The binder covers a surface of bacterial pyruvate formate-lyase activating enzyme made up of a largely hydrophobic loop, a neighbouring helix that mixes greasy and charged side chains, and a further patch built from strand, loop and helix. The binder is a 63-residue minibinder with two helices. All structures and outcomes here are computed rather than measured, and each shift in binding reflects how a prediction rates that variant's interface.

Target sequence: MPPLTGWVFNTQRYSLHDGAGIRTVVFLKGCPLRCAWCSNPESQHGKPEIAVDAGKCLGNTACGLCQPQCPAAALGYAPSGAIHIDRGRCRHCLQCVTHCPTRALHHFGERMTVRQVLDIVESDAIFYRRSGGGLTLSGGEPLMQGTFALALLQEAKKRNIGTLLETCGDGNWPVLREIAGYSDAIYFDVKSLDDELHRHFTLRGNRRILNNLLRLRRTFPNLPIHVRTPLIPGFNATKNAINSIVDFVLALPRVSYEILPYHRLGSDKYRLLGREYFPDEQQLQNDAAAGIIQQAKVRCGKRYGAPVSNELSV

Starting binder sequence: NRLREAERRYREAKKSFIKKMEAIRKILKDGPGKDADTLIDLIMKEYEKLKKLYKELRELLFR

Predicted complex (target, then binder):
Amino acid sequence: MPPLTGWVFNTQRYSLHDGAGIRTVVFLKGCPLRCAWCSNPESQHGKPEIAVDAGKCLGNTACGLCQPQCPAAALGYAPSGAIHIDRGRCRHCLQCVTHCPTRALHHFGERMTVRQVLDIVESDAIFYRRSGGGLTLSGGEPLMQGTFALALLQEAKKRNIGTLLETCGDGNWPVLREIAGYSDAIYFDVKSLDDELHRHFTLRGNRRILNNLLRLRRTFPNLPIHVRTPLIPGFNATKNAINSIVDFVLALPRVSYEILPYHRLGSDKYRLLGREYFPDEQQLQNDAAAGIIQQAKVRCGKRYGAPVSNELSV
Amino acid sequence: NRLREAERRYREAKKSFIKKMEAIRKILKDGPGKDADTLIDLIMKEYEKLKKLYKELRELLFR
């Protein structure tokens, strides 16, 4: 039988903020959400995507190697001479990428076997032992590649590598349940308890997400679960919105909570992918954010903050 | 201005940490040698320092 494969758009060594210890983060393509603030927009589409860095393009006069390679005739040149792609015509075949000498055309997404991924992850195993780290599975949403995600976690366990799942929770419960059985911890994103607001900014409701969190805690009473909320101006950056999330989390036994800082990360990636960056560029005032964070810290008490080691959440 | 300095210190410390991690990984790949535990102990000290700098940055970012 052919080896099981999946679509990976990044591997990040030496991660310090995606679980306990020093970790290798594997980023899987595919996401059911369309968060306006997404820092990994290249994850949202399940197939490889062509990135266009027009500043690296030699132009049609000096080059032109890519255009004949496009079977969909999706490539043209802007008046500046720089390459342009009609993304409605593009078939994602990547032929143009292989013929671009400057990588003005490149892509996000590599097809990888479970072995290929875990060989990369295992190369840093000596650091995991001393730090309490391991593999963090992230991306877009790993549940969108559930069979591959499960196989990655199972192989990591066979190699005695710690496992952590980062998830937005919007997936089929049977898939999540099986993956959770091979996860040493779960970082679970809860963005808002307001279902209509959640739909507006992510294009999906929150009910499946919240139900899956409840099911995780019920089905796995001892699994460390850490809930995170990115603090996003214009969406959830109010004391009331955060307090409602905190109260929901505190109703669950042994669940920790953390607010993630808002950054204007990923805006260059939007340009490379030909997408508009949706969030307001004005940053939340530090004093307003600090007040929201401090109130959450007080309300959560010992349950605030990421777990530091192999210990269960308080 | 204190926020900018904390960001600079964290960014420089993280860059140094990654550079040392890459160097150590390369040494251990070519053969662990008798200094493996010493090298890992040194990088774990850098890891703890980097965690402390991140906490300080986070406090200033959300103060």

At the start, the binder's first helix lies against target Y14, I22 and F127. Its second helix runs from target R130, past L16 and H17, to P261 and I293. Each candidate is made from the best design so far, called the parent, and compared with it.

## Candidate 1

How would you characterise the impact of M21F and K51V on the bound state?

Result: The bound state is predicted to be destabilised. In the parent, binder M21 on the first helix nestles among target Y14, I22 and F127, while binder K51 on the second has no steady partner. A rigid ring may fit less easily than flexible methionine, but the candidate cannot be placed reliably on the target, and neither change is isolated. Both are dropped.

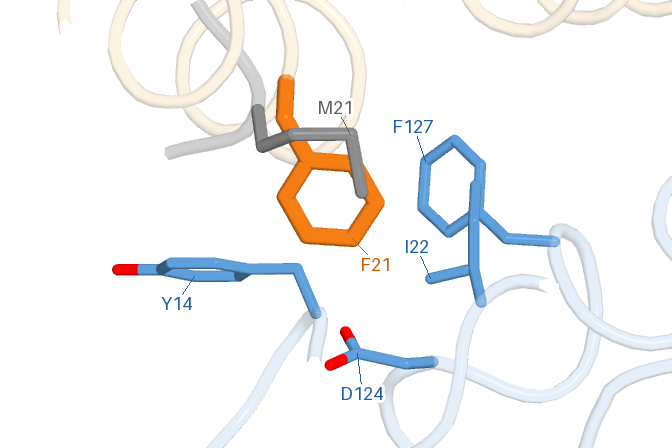
M21F is shown with the old side chain in gray, the new one in orange, and target Y14, I22, D124 and F127 in blue. Only one of the repeated predictions is pictured each time, with dashes for its possible hydrogen bonds; a bond that most other predictions lack is treated as absent in the text.

## Candidate 2

How do D41I, Y47D and Y54H change affinity for the target?

Result: They probably lower it, according to the prediction. On the parent's second helix, D41 forms a salt bridge with target R130, and Y54 rests against target H17. Binder Y47 covers target L16, G21 and I22 and hydrogen-bonds to the G21 backbone. No dependable bound structure emerges, though a short, charged aspartate seems a poor substitute on that hydrophobic loop. The parent stays.

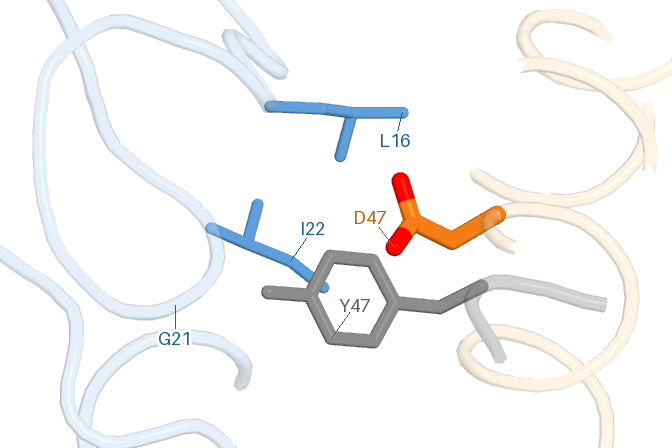
Y47D is shown beside target L16, G21 and I22.

## Candidate 3

Do M21R and F62M make the binder stick better to the target?

Result: No, predicted binding is worse. M21R puts a charge into a mostly hydrophobic site, and F62M removes the ring that meets target P261 and I293 at the end of the second helix. Either could be costly, but the candidate's position is too uncertain to tell, and it is set aside.

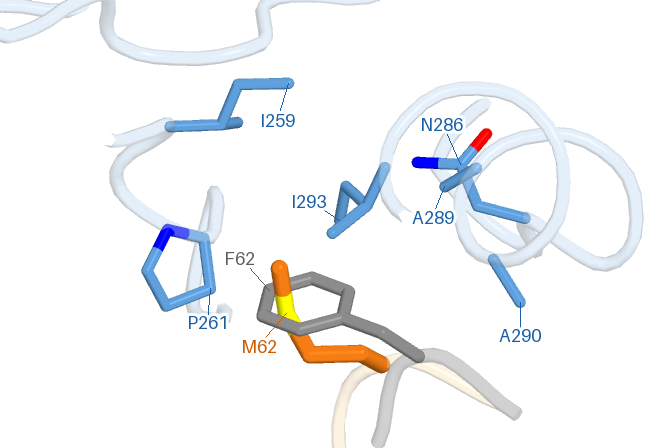
F62M is shown among target I259, P261, A290 and I293.

## Candidate 4

What is your verdict on R25K and F62L: tighter, looser or the same binding?

Result: About the same, as modelled. On the first helix, K25 keeps arginine's salt bridge to target D124, trades a hydrogen bond with target Y14 for one with the S123 backbone, and touches target F127. Binder L62 still reaches target P261 and I293. Elsewhere, binder E22 gains a salt bridge to target R13, while binder F17 and L28 lose contact with target L16 and I126, respectively. Gains and losses may cancel, and the parent is retained.

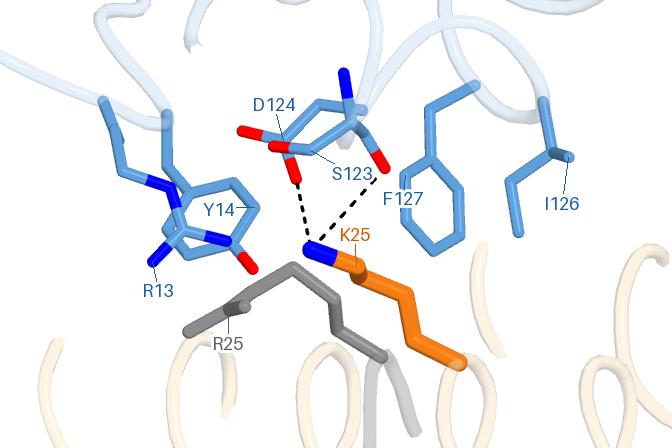
R25K is shown with target R13, Y14, S123, D124 and F127.

## Candidate 5

Do E22F, L28E and Y54F compromise binding relative to the parent?

Result: Yes, they are predicted to compromise it. E22F removes the carboxylate that hydrogen-bonds to target Y14, L28E puts a charge where leucine meets target I126, and Y54F takes the hydroxyl off the ring beside target H17. Without a trustworthy model of the new complex, the cost cannot be divided among them. None is kept.

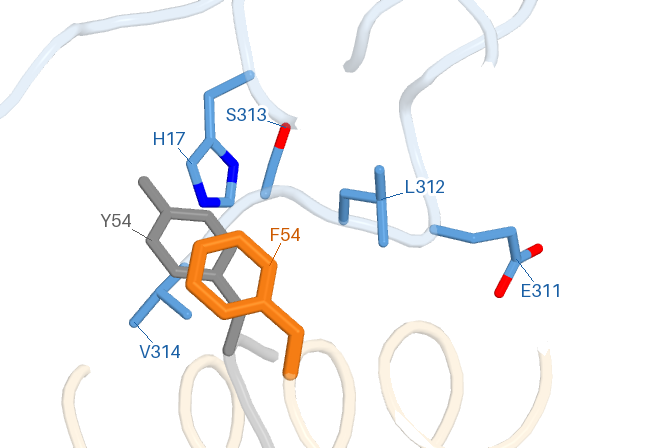
Y54F is shown with target H17 and residues E311 to V314.

## Candidate 6

What do E22M and L50F do to the bound state?

Result: They destabilise it in the prediction. Methionine cannot reproduce the carboxylate's hydrogen bond from binder E22 to target Y14, and phenylalanine may crowd the spot where binder L50 meets target L16. These are inferences from the parent, since the candidate's placement is unresolved. The parent stands.

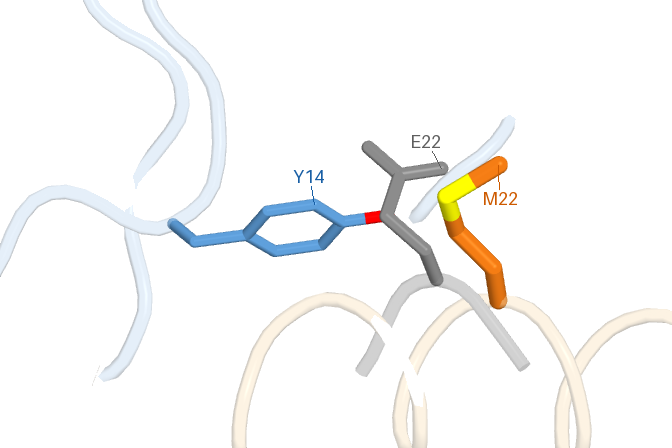
E22M is shown next to target Y14.

## Candidate 7

How do I24V and L50K affect affinity?

Result: They are expected to lower it. I24V shortens a side chain that touches target F127, and L50K brings a charge to the hydrophobic contact with target L16. The lysine is a plausible culprit, but there is no reliable bound arrangement to confirm this. The starting design remains the parent.

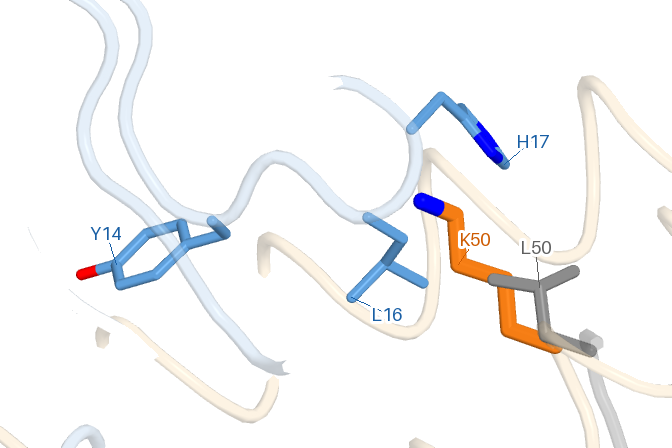
L50K is shown near target Y14, L16 and H17.

## Candidate 8

Does the binder hold the target better with M21Y and I24V?

Result: Yes, predicted binding improves. Binder Y21 keeps methionine's contacts with target Y14, I22 and F127 and also reaches target D124, forming a hydrogen bond. Binder V24 still touches target F127. Nearby, binder E22 lets go of target Y14, and binder R25 exchanges its bond to Y14 for contacts with target R13 and S123. Tyrosine may suit a greasy site with an acidic rim, although its effect is not separated from that of I24V. Both changes are carried forward.

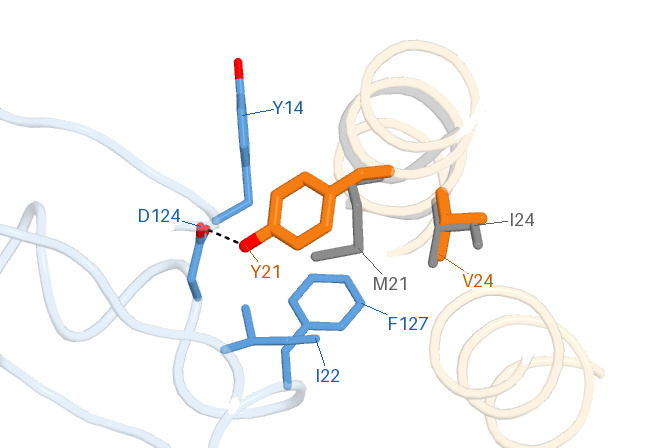
M21Y and I24V are shown with target Y14, I22, D124 and F127.

## Candidate 9

Is binding tighter, looser or the same with K29R, L61V and R63S?

Result: It is computed to be about the same. Binder position 29 has no lasting contact as either lysine or arginine. In this parent, L61 only grazes target N286 and A290, and V61 has no steady partner. Binder R63 brushes target D287 and A290, and S63 brushes only A290. Such marginal contacts probably leave little to lose. The changes are not adopted.

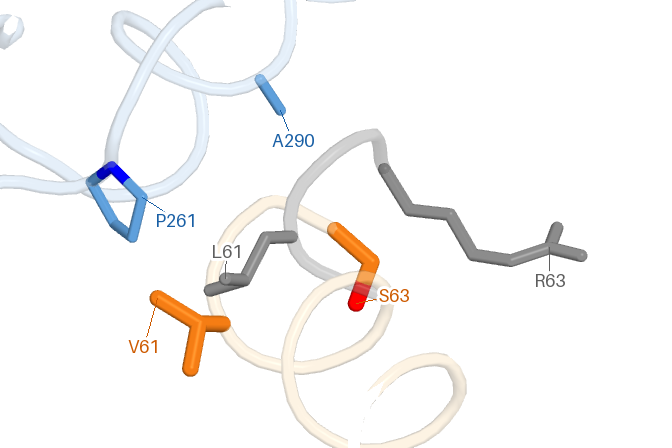
L61V and R63S are shown near target P261 and A290.

## Candidate 10

Compared with the parent, do Y21F and Y54F compromise binding?

Result: Yes, modelled binding is weaker. Each change removes a hydroxyl. Binder F21 still lies against target Y14, D124 and F127, but loses the hydrogen bond to D124 and the contact with target I22. Binder F54 stays against target H17. The visible losses point to position 21, though Y54F may contribute. The parent keeps both tyrosines.

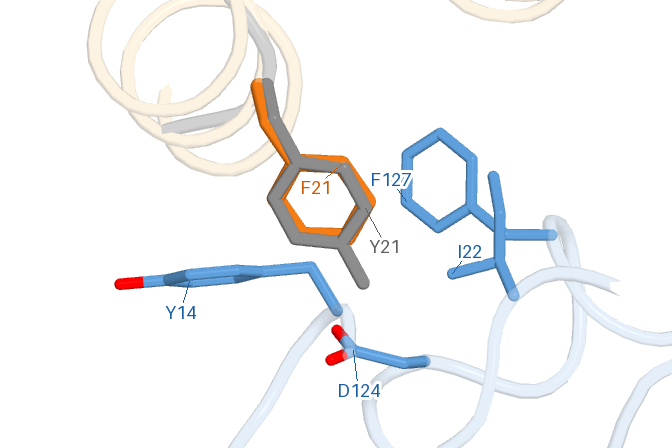
Y21F is shown among target Y14, I22, D124 and F127.

## Candidate 11

How would you describe the effect of Y21A, I40L and E48Y on the bound state?

Result: The bound state is predicted to be stabilised. Binder A21 retains contact with target Y14 and F127 but gives up I22 and D124. On the second helix, L40 stays against target R130 and touches F127 instead of I126, while position 48 has no steady contact before or after.

The whole binder also shifts. Its E22 regains target Y14 and forms a salt bridge with target R13, while its V24 leaves target F127 and its R25 loses the packing with target R13 and the bond to S123. A small residue at 21 may let the helix settle differently, repaying the lost hydrogen bond, but no single change can be credited. All three enter the new parent.

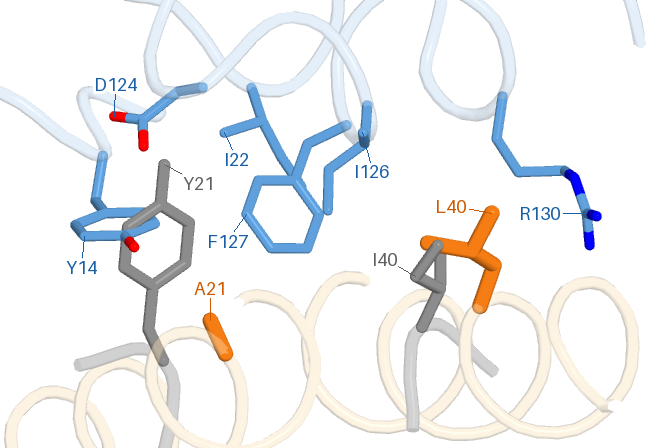
Y21A and I40L are shown with target Y14, I22, D124, I126, F127 and R130.

## Candidate 12

What happens to affinity with E22K and K51E?

Result: Predicted affinity falls sharply. Binder K22 still touches target Y14, but loses glutamate's hydrogen bond to it and the salt bridge to target R13. Binder E51 loses lysine's faint contact with target L16, and binder F62 parts from target L260. Reversing the charge beside R13 is the likeliest cause, even though it removes an acid from near target D124, but K51E may share the blame. Both are discarded.

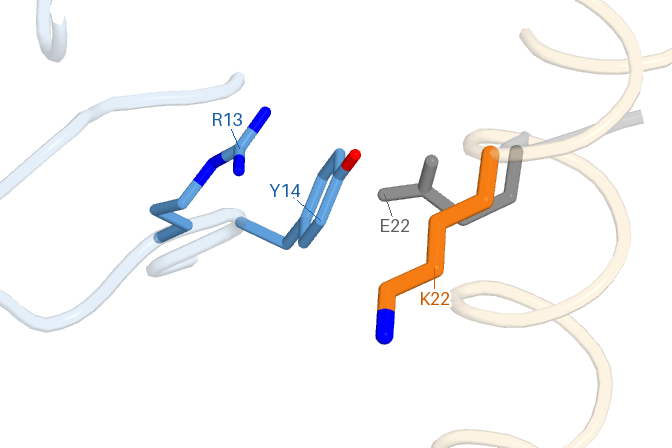
E22K is shown beside target R13 and Y14.

## Candidate 13

Do F17P, A21V and D41N help the binder stick to the target?

Result: No, binding is predicted to be far worse. In the parent, F17 lies against target Y14 and I22, A21 against target Y14 and F127, and D41 pairs with target R130. Proline both removes the ring and tends to break helices, making it the leading suspect, and branched valine may fit poorly at 21. The new complex is too uncertain to check either idea. The parent is unchanged.

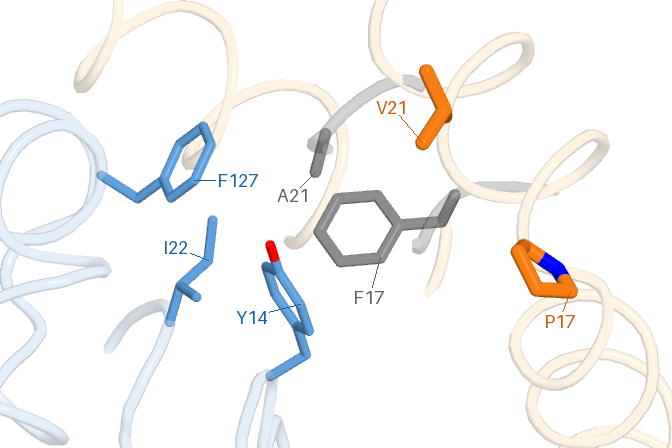
F17P and A21V are shown with the candidate laid onto the parent's pose, beside target Y14, I22 and F127.

## Candidate 14

What is your verdict on R25K and D41N: tighter, looser or the same?

Result: Tighter, in the prediction. Binder K25 keeps the salt bridge to target D124 and the contact with F127, leaves target I126, and now meets target S123, hydrogen-bonding to its backbone. It remains near the like charge of target R13. Binder N41 replaces the salt bridge to target R130 with a hydrogen bond. The backbone bond may help, but it also appears in candidate 4 without a net gain, so the different parent or the accompanying change probably matters. Both changes are kept.

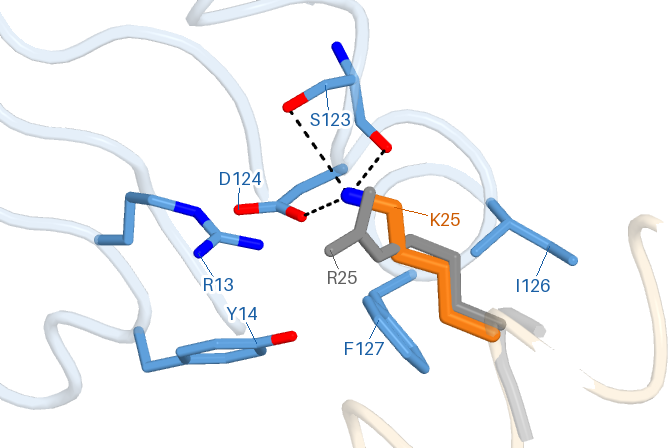
R25K is shown among target R13, S123, D124, I126 and F127.

## Candidate 15

Is binding compromised by E7L and K25S?

Result: Yes, computed binding is worse. Binder E7 only skims target H263, and L7 has no steady partner. Binder S25 still touches target F127 but loses lysine's links to target S123 and D124. Binder E22 also loses its salt bridge to target R13 and hydrogen bond to Y14, although binder V24 regains target F127. Serine is probably too short, and lacks the charge, to sustain this polar network. Neither change is kept.

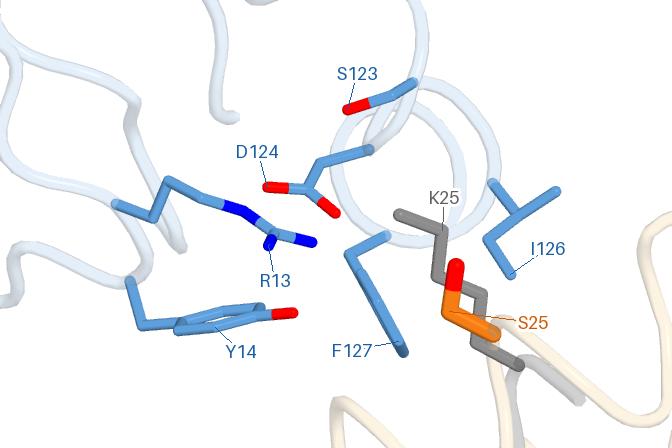
K25S is shown with target R13, Y14, S123, D124 and F127.

## The best design and its interface

Candidate 14 is the best design overall, with predicted binding far better than at the start and a confidently modelled interface. It carries M21A, I24V, R25K, I40L, D41N and E48Y.

Final binder sequence: NRLREAERRYREAKKSFIKKAEAVKKILKDGPGKDADTLLNLIMKEYYKLKKLYKELRELLFR

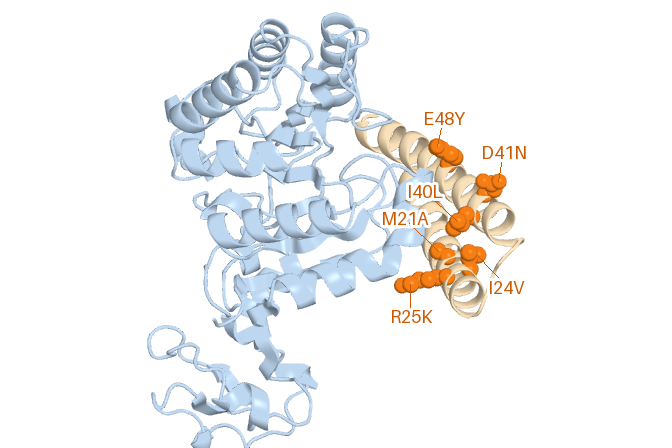
The whole final complex is shown with the target in pale blue, the binder in pale orange and the side chains that differ from the start as orange spheres.

Because every candidate combines changes, the preferences at single positions are inferences. On the binder's first helix, the predictions favor hydrophobic F17 and I18 against target Y14, and L28 against target I126. They also favor an acid at 22 for target R13 and Y14, and a long, positive side chain at 25 for target D124 and the S123 backbone. Position 21 has two workable options: tyrosine, which bonds to target D124, or alanine in the shifted arrangement of the best design.

On the second helix, the favored design sets hydrophobic L40, I43 and M44 against the target helix around F127 and R130, with a polar partner for R130 at 41. Binder Y47, L50 and Y54 cover the target loop around L16 and H17, helped by K51 and the first helix's Y10. At the far end, binder R58 and E59 pair with target E258 and K297, and a hydrophobic residue at 62 covers target P261 and I293.

The predictions argue against proline within the first helix, a positive charge at 22, a short side chain at 25, and charges at the hydrophobic positions 21, 28, 47 and 50. Phenylalanine at 21, 50 or 54 also appears only in candidates with weaker predicted binding.